The target is the U6 snRNA-associated Sm-like protein LSm8: MTSALENYINRTVAVITSDGRMIVGTLKGFDQTINLILDESHERVFSSSQGVEQVVLGLYIVRGDNVAVIGEIDEETDSALDLGNIRAEPLNSVAH

The starting nanobody, numbered sequentially along its chain, is: EVQLVESGGGLVKPGGSLRLSCAASGFTVSRYLMAWFRQAPGKEREFVSAIDSEGLTAYADSVKGRFTISRDNAKNSLYLQMNSLRAEDTAVYYCARQGPVRRPDSEDARDYWGQGTLVTVSS

Backbone model:
């Protein structure tokens, strides 16, 4: 069975969780319920008062019932970002 | 104390098979994301395969269809069955378990690792 996620294997992806976290890593695997295995992953923590904090997760799984959005990161654009100068409100829960 | 001990490495001819074992202590293998990585001389460590607590498996494209990850809950062990071995599979193979959350500049081990077992594929 071919799915959209197969195209993301070995790509750097950003995952938005239902509780509003942004997790970036290399997609190594997934299953029928969209559980995602990420390698070299980190969480990006946004706040209105400070730059983006990165929290290293390394080898990590995002449970499918907590996946809201998945997308490939454009590495050229992403590497040009100055995360220390980005300010944004934290995401609210995205599940309703 | 979390410990991971790999075994089963050795010399094998191209096209041959080998089964690696990783004995775990201090935790229950089936409750964690477990993985195999490998490192060839002069290269960075690369992902080989993983299995999570729900049985989800993942494989690097270079080994898919040739390698099979599995676990045995009674022996609290992780396995990697390697078939159709090629010279480029020569590396030290490491067993790993997901580790604690930490800051990006931390020097400590981010995941738990074994000491590795050498696999040499050579005529």
């Amino acid at each position: 069975m071919t799915s959209a996620l197969e195209n993301y294997i070995n790509r750097t992806v950003a995952v938005i969780t239902s509780d509003g976290r942004m997790i970036v890593g290399t997609l190594k695997g997934f299953d029928q319920t969209i559980n995602l295995i990420l390698d070299e992953s980190h969480e990006r923590v946004f706040s209105s008062s400070q730059g983006v904090e990165q929290v290293v997760l390394g080898l990590y799984i995002v449970r499918g019932d907590n996946v809201a959005v998945i997308g490939e990161i454009d590495e050229e654009t992403d590497s040009a970002l100055d995360l220390g100068n980005i300010r944004a409100e934290p995401l609210n829960s995205v599940a309703h | 104390e979390v410990q991971l001990v790999e075994s089963g490495g050795g010399l094998v001819k191209p096209g041959g098979s080998l089964r690696l074992s990783c004995a775990a202590s201090g935790f229950t293998v089936s409750r964690y994301l477990m993985a195999w990585f490998r490192q060839a001389p002069g290269k960075e460590r690369e992902f080989v395969s993983a299995i999570d607590s729900e049985g989800l498996t993942a494989y690097a494209d270079s080994v898919k269809g040739r390698f099979t990850i599995s676990r045995d809950n009674a022996k609290n062990s992780l396995y990697l069955q390697m078939n159709s071995l090629r010279a480029e599979d020569t590396a030290v193979y490491y067993c790993a378990r997901q580790g604690p959350v930490r800051r990006p500049d931390s020097e400590d081990a981010r995941d738990y690792w074994g000491q590795g077992t050498l696999v040499t594929v050579s005529s």

All structures and outcomes described here are computed, and none has been confirmed by experiment.

The first variant changes the binder's L to F at position 33, E to D at 54 and R to K at 110. It ranks worse than the starting design. Originally, L33 in CDR1 rests against target I37, L59 and Y60, E54 in CDR2 meets target R63, and R110 in CDR3 lies against target V56. The variant cannot be placed reliably on the target, so the loss cannot be traced to a particular contact.

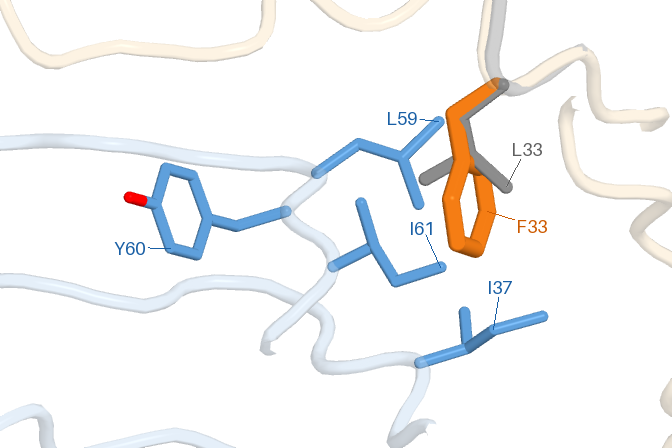
L to F at position 33, overlaid on the earlier pose by target I37, L59, Y60 and I61, with the old side chain gray, the new one orange and the target blue. In every panel, a dashed line is a polar contact in that particular model; the discussion ignores those that don't recur across predictions.

Changing A to L at position 58 in CDR2 gives a far better predicted binder, which becomes the best design so far. The alanine touched only target G29, whereas the leucine reaches target D31, N35, I37 and I61. Its larger nonpolar side chain probably fills space beside the two isoleucines that a methyl group leaves empty. Neighbouring contacts shift too: binder L33 gains target I61, binder L56 trades target D31 for R63, and binder F37 and A50 leave target D39 and I37, respectively.

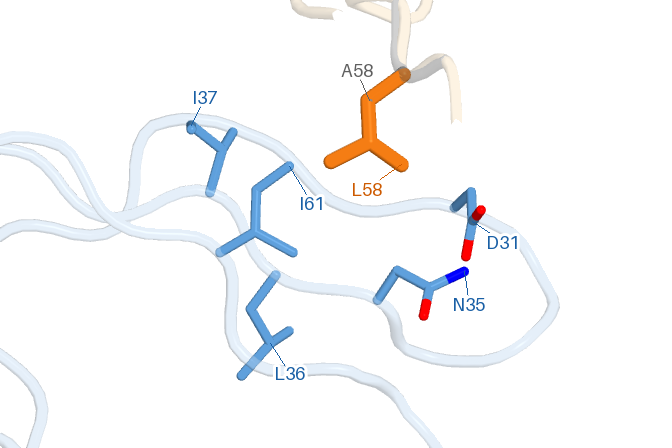
A to L at position 58, with the old binder overlaid on the new pose by target D31, N35, L36, I37 and I61.

A variant with L to W at position 33, E to W at 54 and L to F at 56 ranks far worse and has no dependable pose. In the best design so far, E54 forms a salt bridge with target R63, and both leucines touch target I61. The mutations remove that charge pair and may crowd the site with aromatic rings.

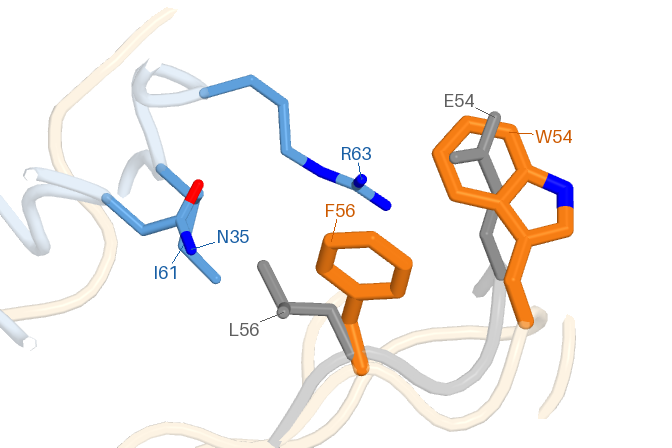
E to W at position 54 and L to F at 56, overlaid on the earlier pose by target N35, I61 and R63.

Together, L to I at position 33, V to I at 101 and D to Y at 111 are predicted to weaken binding. I33 keeps the leucine's partners, and Y111 donates or accepts a hydrogen bond at target D39. However, I101 only grazes target V56 and L57, where valine sat against L57, and binder L56 loses target I61. Looser packing may outweigh the new bond.

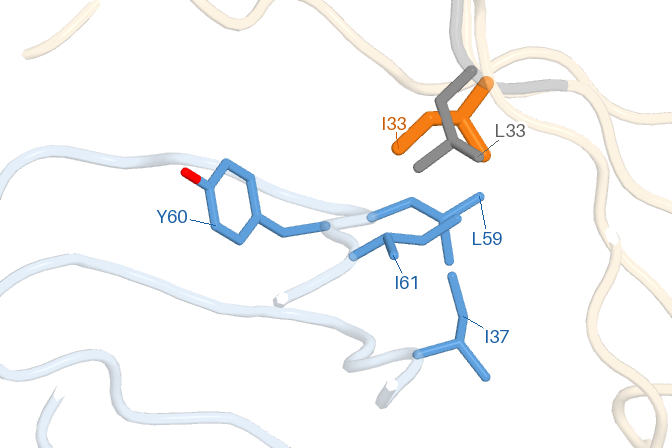
L to I at position 33, with target I37, L59, Y60 and I61.

Mutating L to Q at position 58, Q to W at 98 and R to K at 102 yields a much poorer predicted binder, with no reliable placement. Glutamine brings a polar amide to the site beside target I37 and I61. Tryptophan, meanwhile, is unlikely to reproduce the hydrogen bonds from binder Q98 to the backbone of target L57 and L59. Either change could be costly.

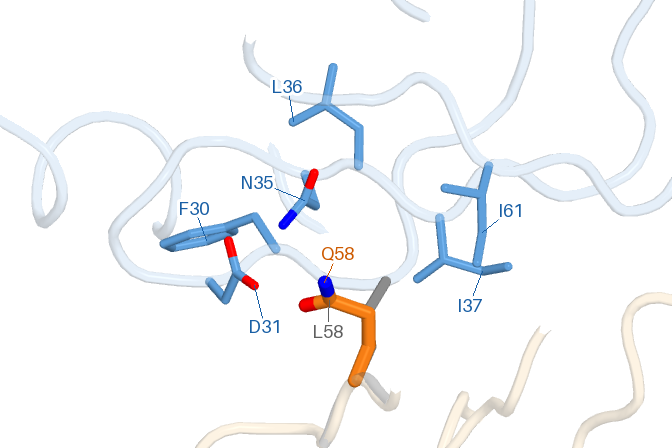
L to Q at position 58, overlaid on the earlier pose by target F30, D31, N35, L36, I37 and I61.

With S to G at position 106, the ranking is essentially unchanged, and the mutation is not carried forward. Neither residue at this CDR3 position makes lasting contact with the target, which fits the neutral result.

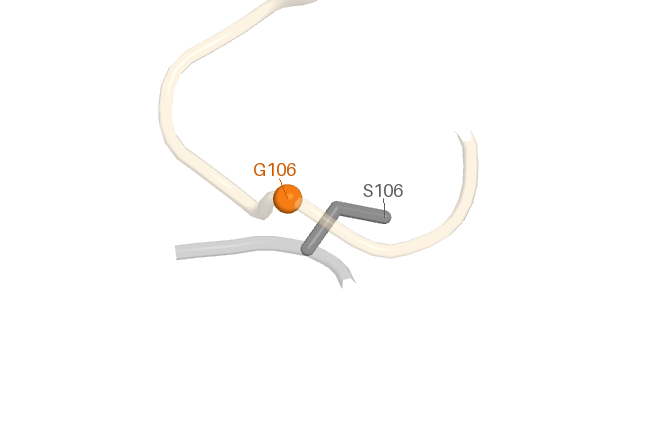
S to G at position 106, with no target residue near enough to draw.

The combination of L to F at position 33, R to Y at 102 and D to L at 111 is expected to reduce affinity sharply. Beforehand, binder R102 pairs backbone to backbone with target V56, and binder D111 hydrogen-bonds to the backbone of target L59, a residue that binder L33 also touches. The new pose is too uncertain to show which interaction suffers.

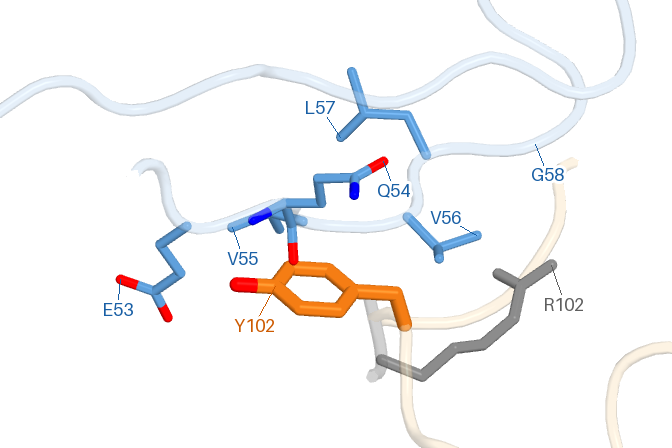
R to Y at position 102, overlaid on the earlier pose along target E53 to G58.

Changing R to Q at position 102, D to G at 108 and D to R at 111 produces a variant that ranks worse. Q102 keeps the backbone bond to target V56 and adds packing there, while R111 replaces a like-charge encounter with target D39 by a salt bridge. These contacts look favourable and do not explain the result. Position 108 has no stable contact either way, though glycine there might loosen the loop.

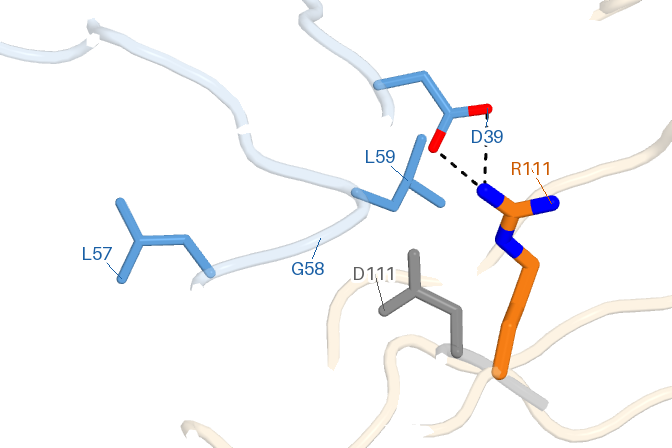
D to R at position 111, with target D39, L57, G58 and L59.

Mutations of L to I at position 56, Q to K at 98 and R to L at 102 are predicted to weaken binding greatly. Binder L56 had nestled among target N35, I61 and R63, where isoleucine's different branching may fit poorly. Lysine may also disturb the hydrogen bonds made from position 98, but without a trustworthy pose both ideas remain conjecture.

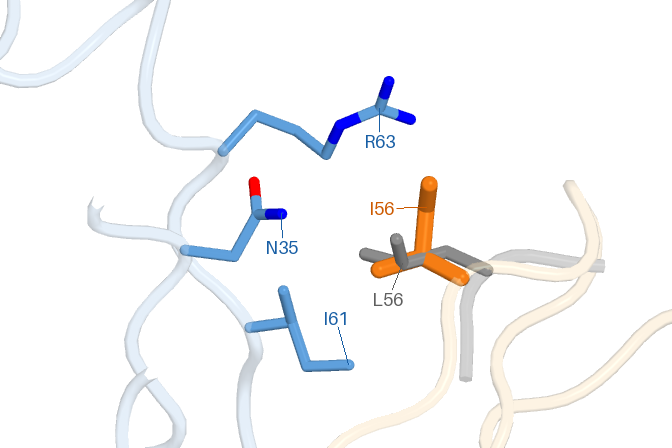
L to I at position 56, with target N35, I61 and R63.

A variant carrying E to R at position 54, L to I at 56 and Q to R at 98 ranks far worse. Its placement is again uncertain. Reversing the charge at 54 puts a positive group where glutamate paired with target R63, so repulsion is plausible. The isoleucine shared with the preceding variant is another suspect.

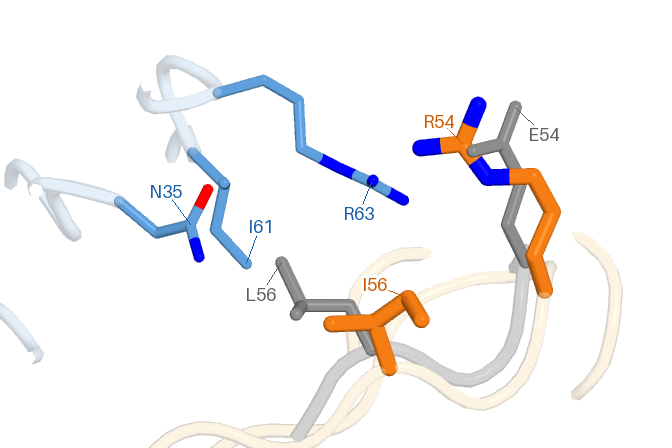
L to I at position 56 and E to R at 54, overlaid on the earlier pose by target N35, I61 and R63.

Substituting D to S at position 52, L to S at 56 and D to E at 111 makes a far poorer predicted binder, whose pose is unresolved. Binder D52 had also formed a salt bridge with target R63. Small, neutral serines can supply neither that charge nor the nonpolar surface of L56, and glutamate at 111 retains the negative charge that lay near target D39.

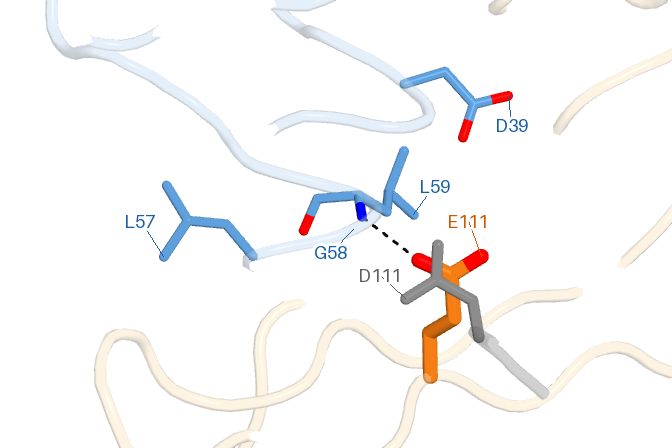
D to E at position 111, with target D39, L57, G58 and L59.

With A to V at position 35, Y to L at 59 and V to E at 101, affinity is expected to fall. V35 makes fuller contact with target L59 than alanine did, but binder F37 loses its contact with the same residue. Binder position 59 remains marginal to the interface. E101 still lies against target L57, a nonpolar partner that probably suits a carboxylate less well than valine.

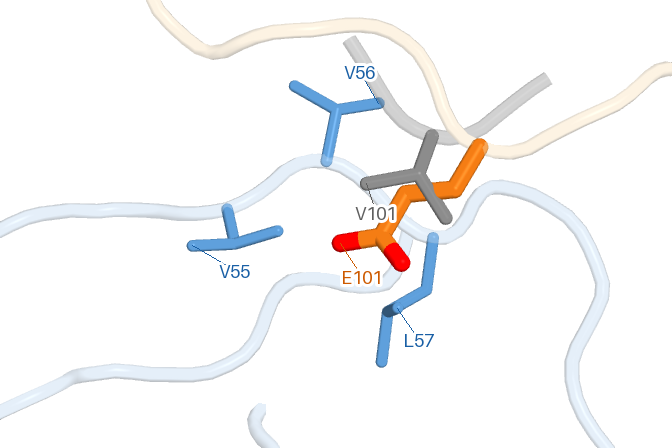
V to E at position 101, with target V55, V56 and L57.

The variant with L to Y at position 58, P to N at 100 and D to F at 111 ranks far worse and lacks a credible pose. Tyrosine may be too large for the site that leucine occupies by target I37 and I61. Binder P100 only brushed target V56 but may have shaped CDR3, and phenylalanine at 111 has no side-chain group for hydrogen bonding.

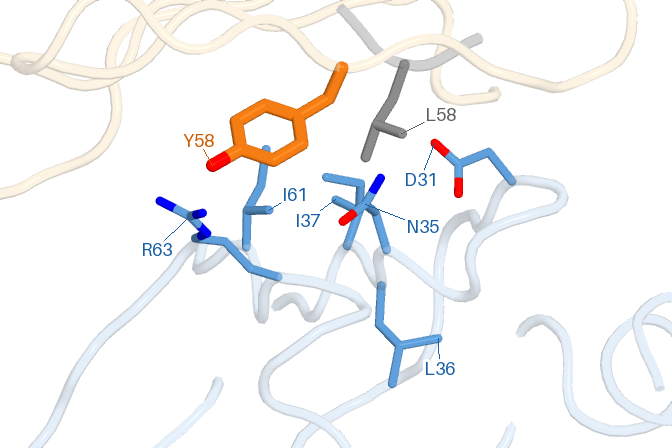
L to Y at position 58, with target D31, N35, L36, I37, I61 and R63.

On its own, R to W at position 102 is predicted to weaken binding. The backbone hydrogen bond to target V56 disappears, and tryptophan merely skims target V55 and V56. A new salt bridge between binder R103 and target E53 does not make up the difference. A bulky side chain can apparently displace a bond that belongs to the main chain.

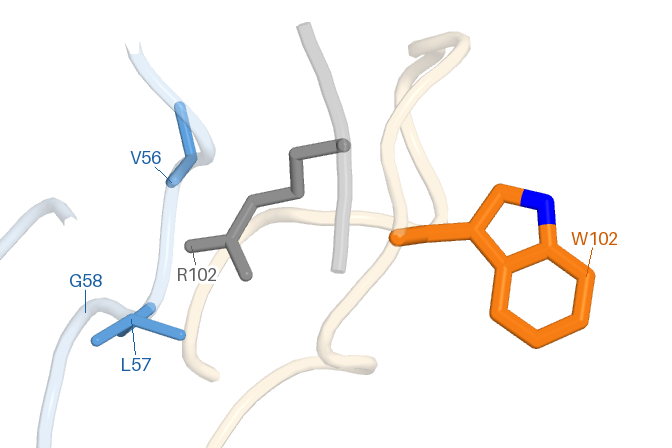
R to W at position 102, with target V56, L57 and G58.

Combining Q to R at position 98, E to G at 107 and D to K at 111 is expected to enhance affinity, and all three join L58 in the best design so far. R98 preserves the hydrogen bonds to the backbone of target L57 and L59, and position 107 has no steady partner before or after. K111 forms a salt bridge with target D39 and still touches target L59, although binder F37 loses that residue. Turning repulsion into attraction is a likely contributor, but no variant isolates it, and the earlier R111 variant made a similar bridge while ranking worse.

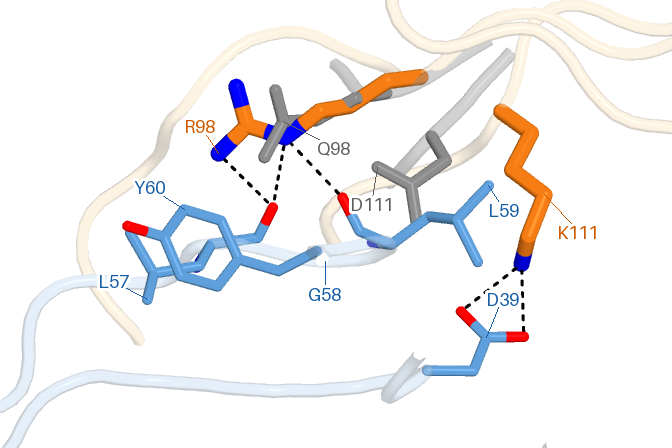
Q to R at position 98 and D to K at 111, with target D39 and L57 to Y60.

Mutating L to V at position 33, L to E at 56 and R to K at 103 gives a much poorer predicted binder, which cannot be positioned with confidence. Valine may be too short to span target L59, Y60 and I61, and glutamate introduces charge beside the nonpolar target I61. Lysine could in principle keep the salt bridge that R103 made with target E53.

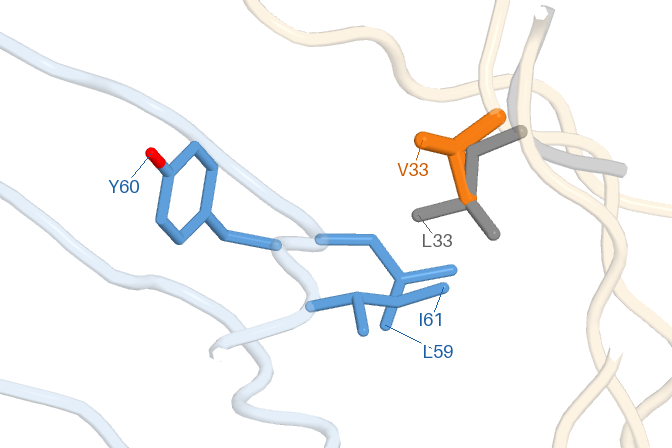
L to V at position 33, with target L59, Y60 and I61.

A variant with E to D at position 54, R to Q at 102 and A to P at 109 ranks better, and its mutations are kept. D54 maintains the salt bridge with target R63, while Q102 retains the backbone bond to target V56 and also leans on that residue. P109 gives up alanine's faint contacts but may stiffen the loop. Binder F37, V101 and R110 gain contact with target L59, L57 and V56, respectively, as binder K111 leaves target L59. The credit belongs to the set, since D54 and Q102 each appeared earlier in poorer variants.

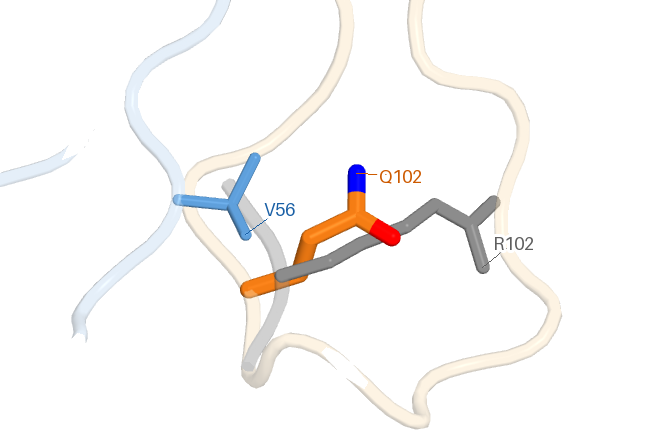
R to Q at position 102, with target V56.

This last variant is the best overall and ranks far better than the start, carrying D54, L58, R98, Q102, G107, P109 and K111 in a confidently predicted complex: EVQLVESGGGLVKPGGSLRLSCAASGFTVSRYLMAWFRQAPGKEREFVSAIDSDGLTLYADSVKGRFTISRDNAKNSLYLQMNSLRAEDTAVYYCARRGPVQRPDSGDPRKYWGQGTLVTVSS

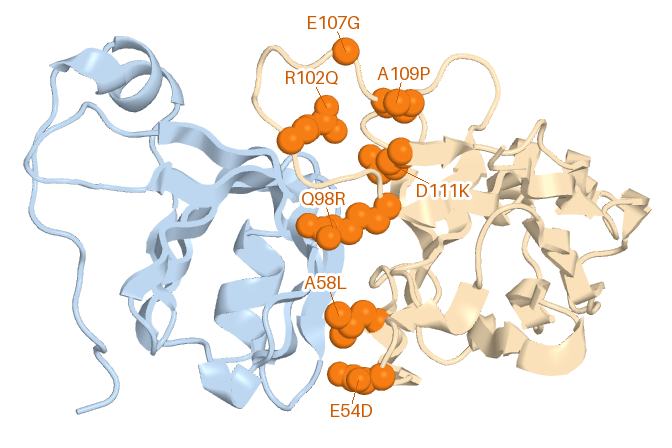
The final complex, with the target pale blue, the binder pale orange and side chains that differ from the start as orange spheres.

Against LSm8, the predictions favor medium-sized aliphatic side chains over the patch around target I37, L59 and I61. Leucine at binder position 58 has the clearest support, since it brings a large gain alone. Leucines at 33 and 56 complete the cluster, and every variant replacing either ranks worse, though always alongside other mutations.

Around this core, the favored design matches the target's charges, with acidic residues at binder positions 52 and 54 facing target R63, and lysine at 111 facing target D39. Its CDR3 follows the target backbone from V56 to L59, using glutamine or arginine at 98 and 102 to keep the hydrogen bonds, and valine at 101 to cover target L57. The predictions argue against tryptophan at 102 and, less directly, against aromatic or polar replacements in the leucine cluster and the loss of negative charge beside target R63.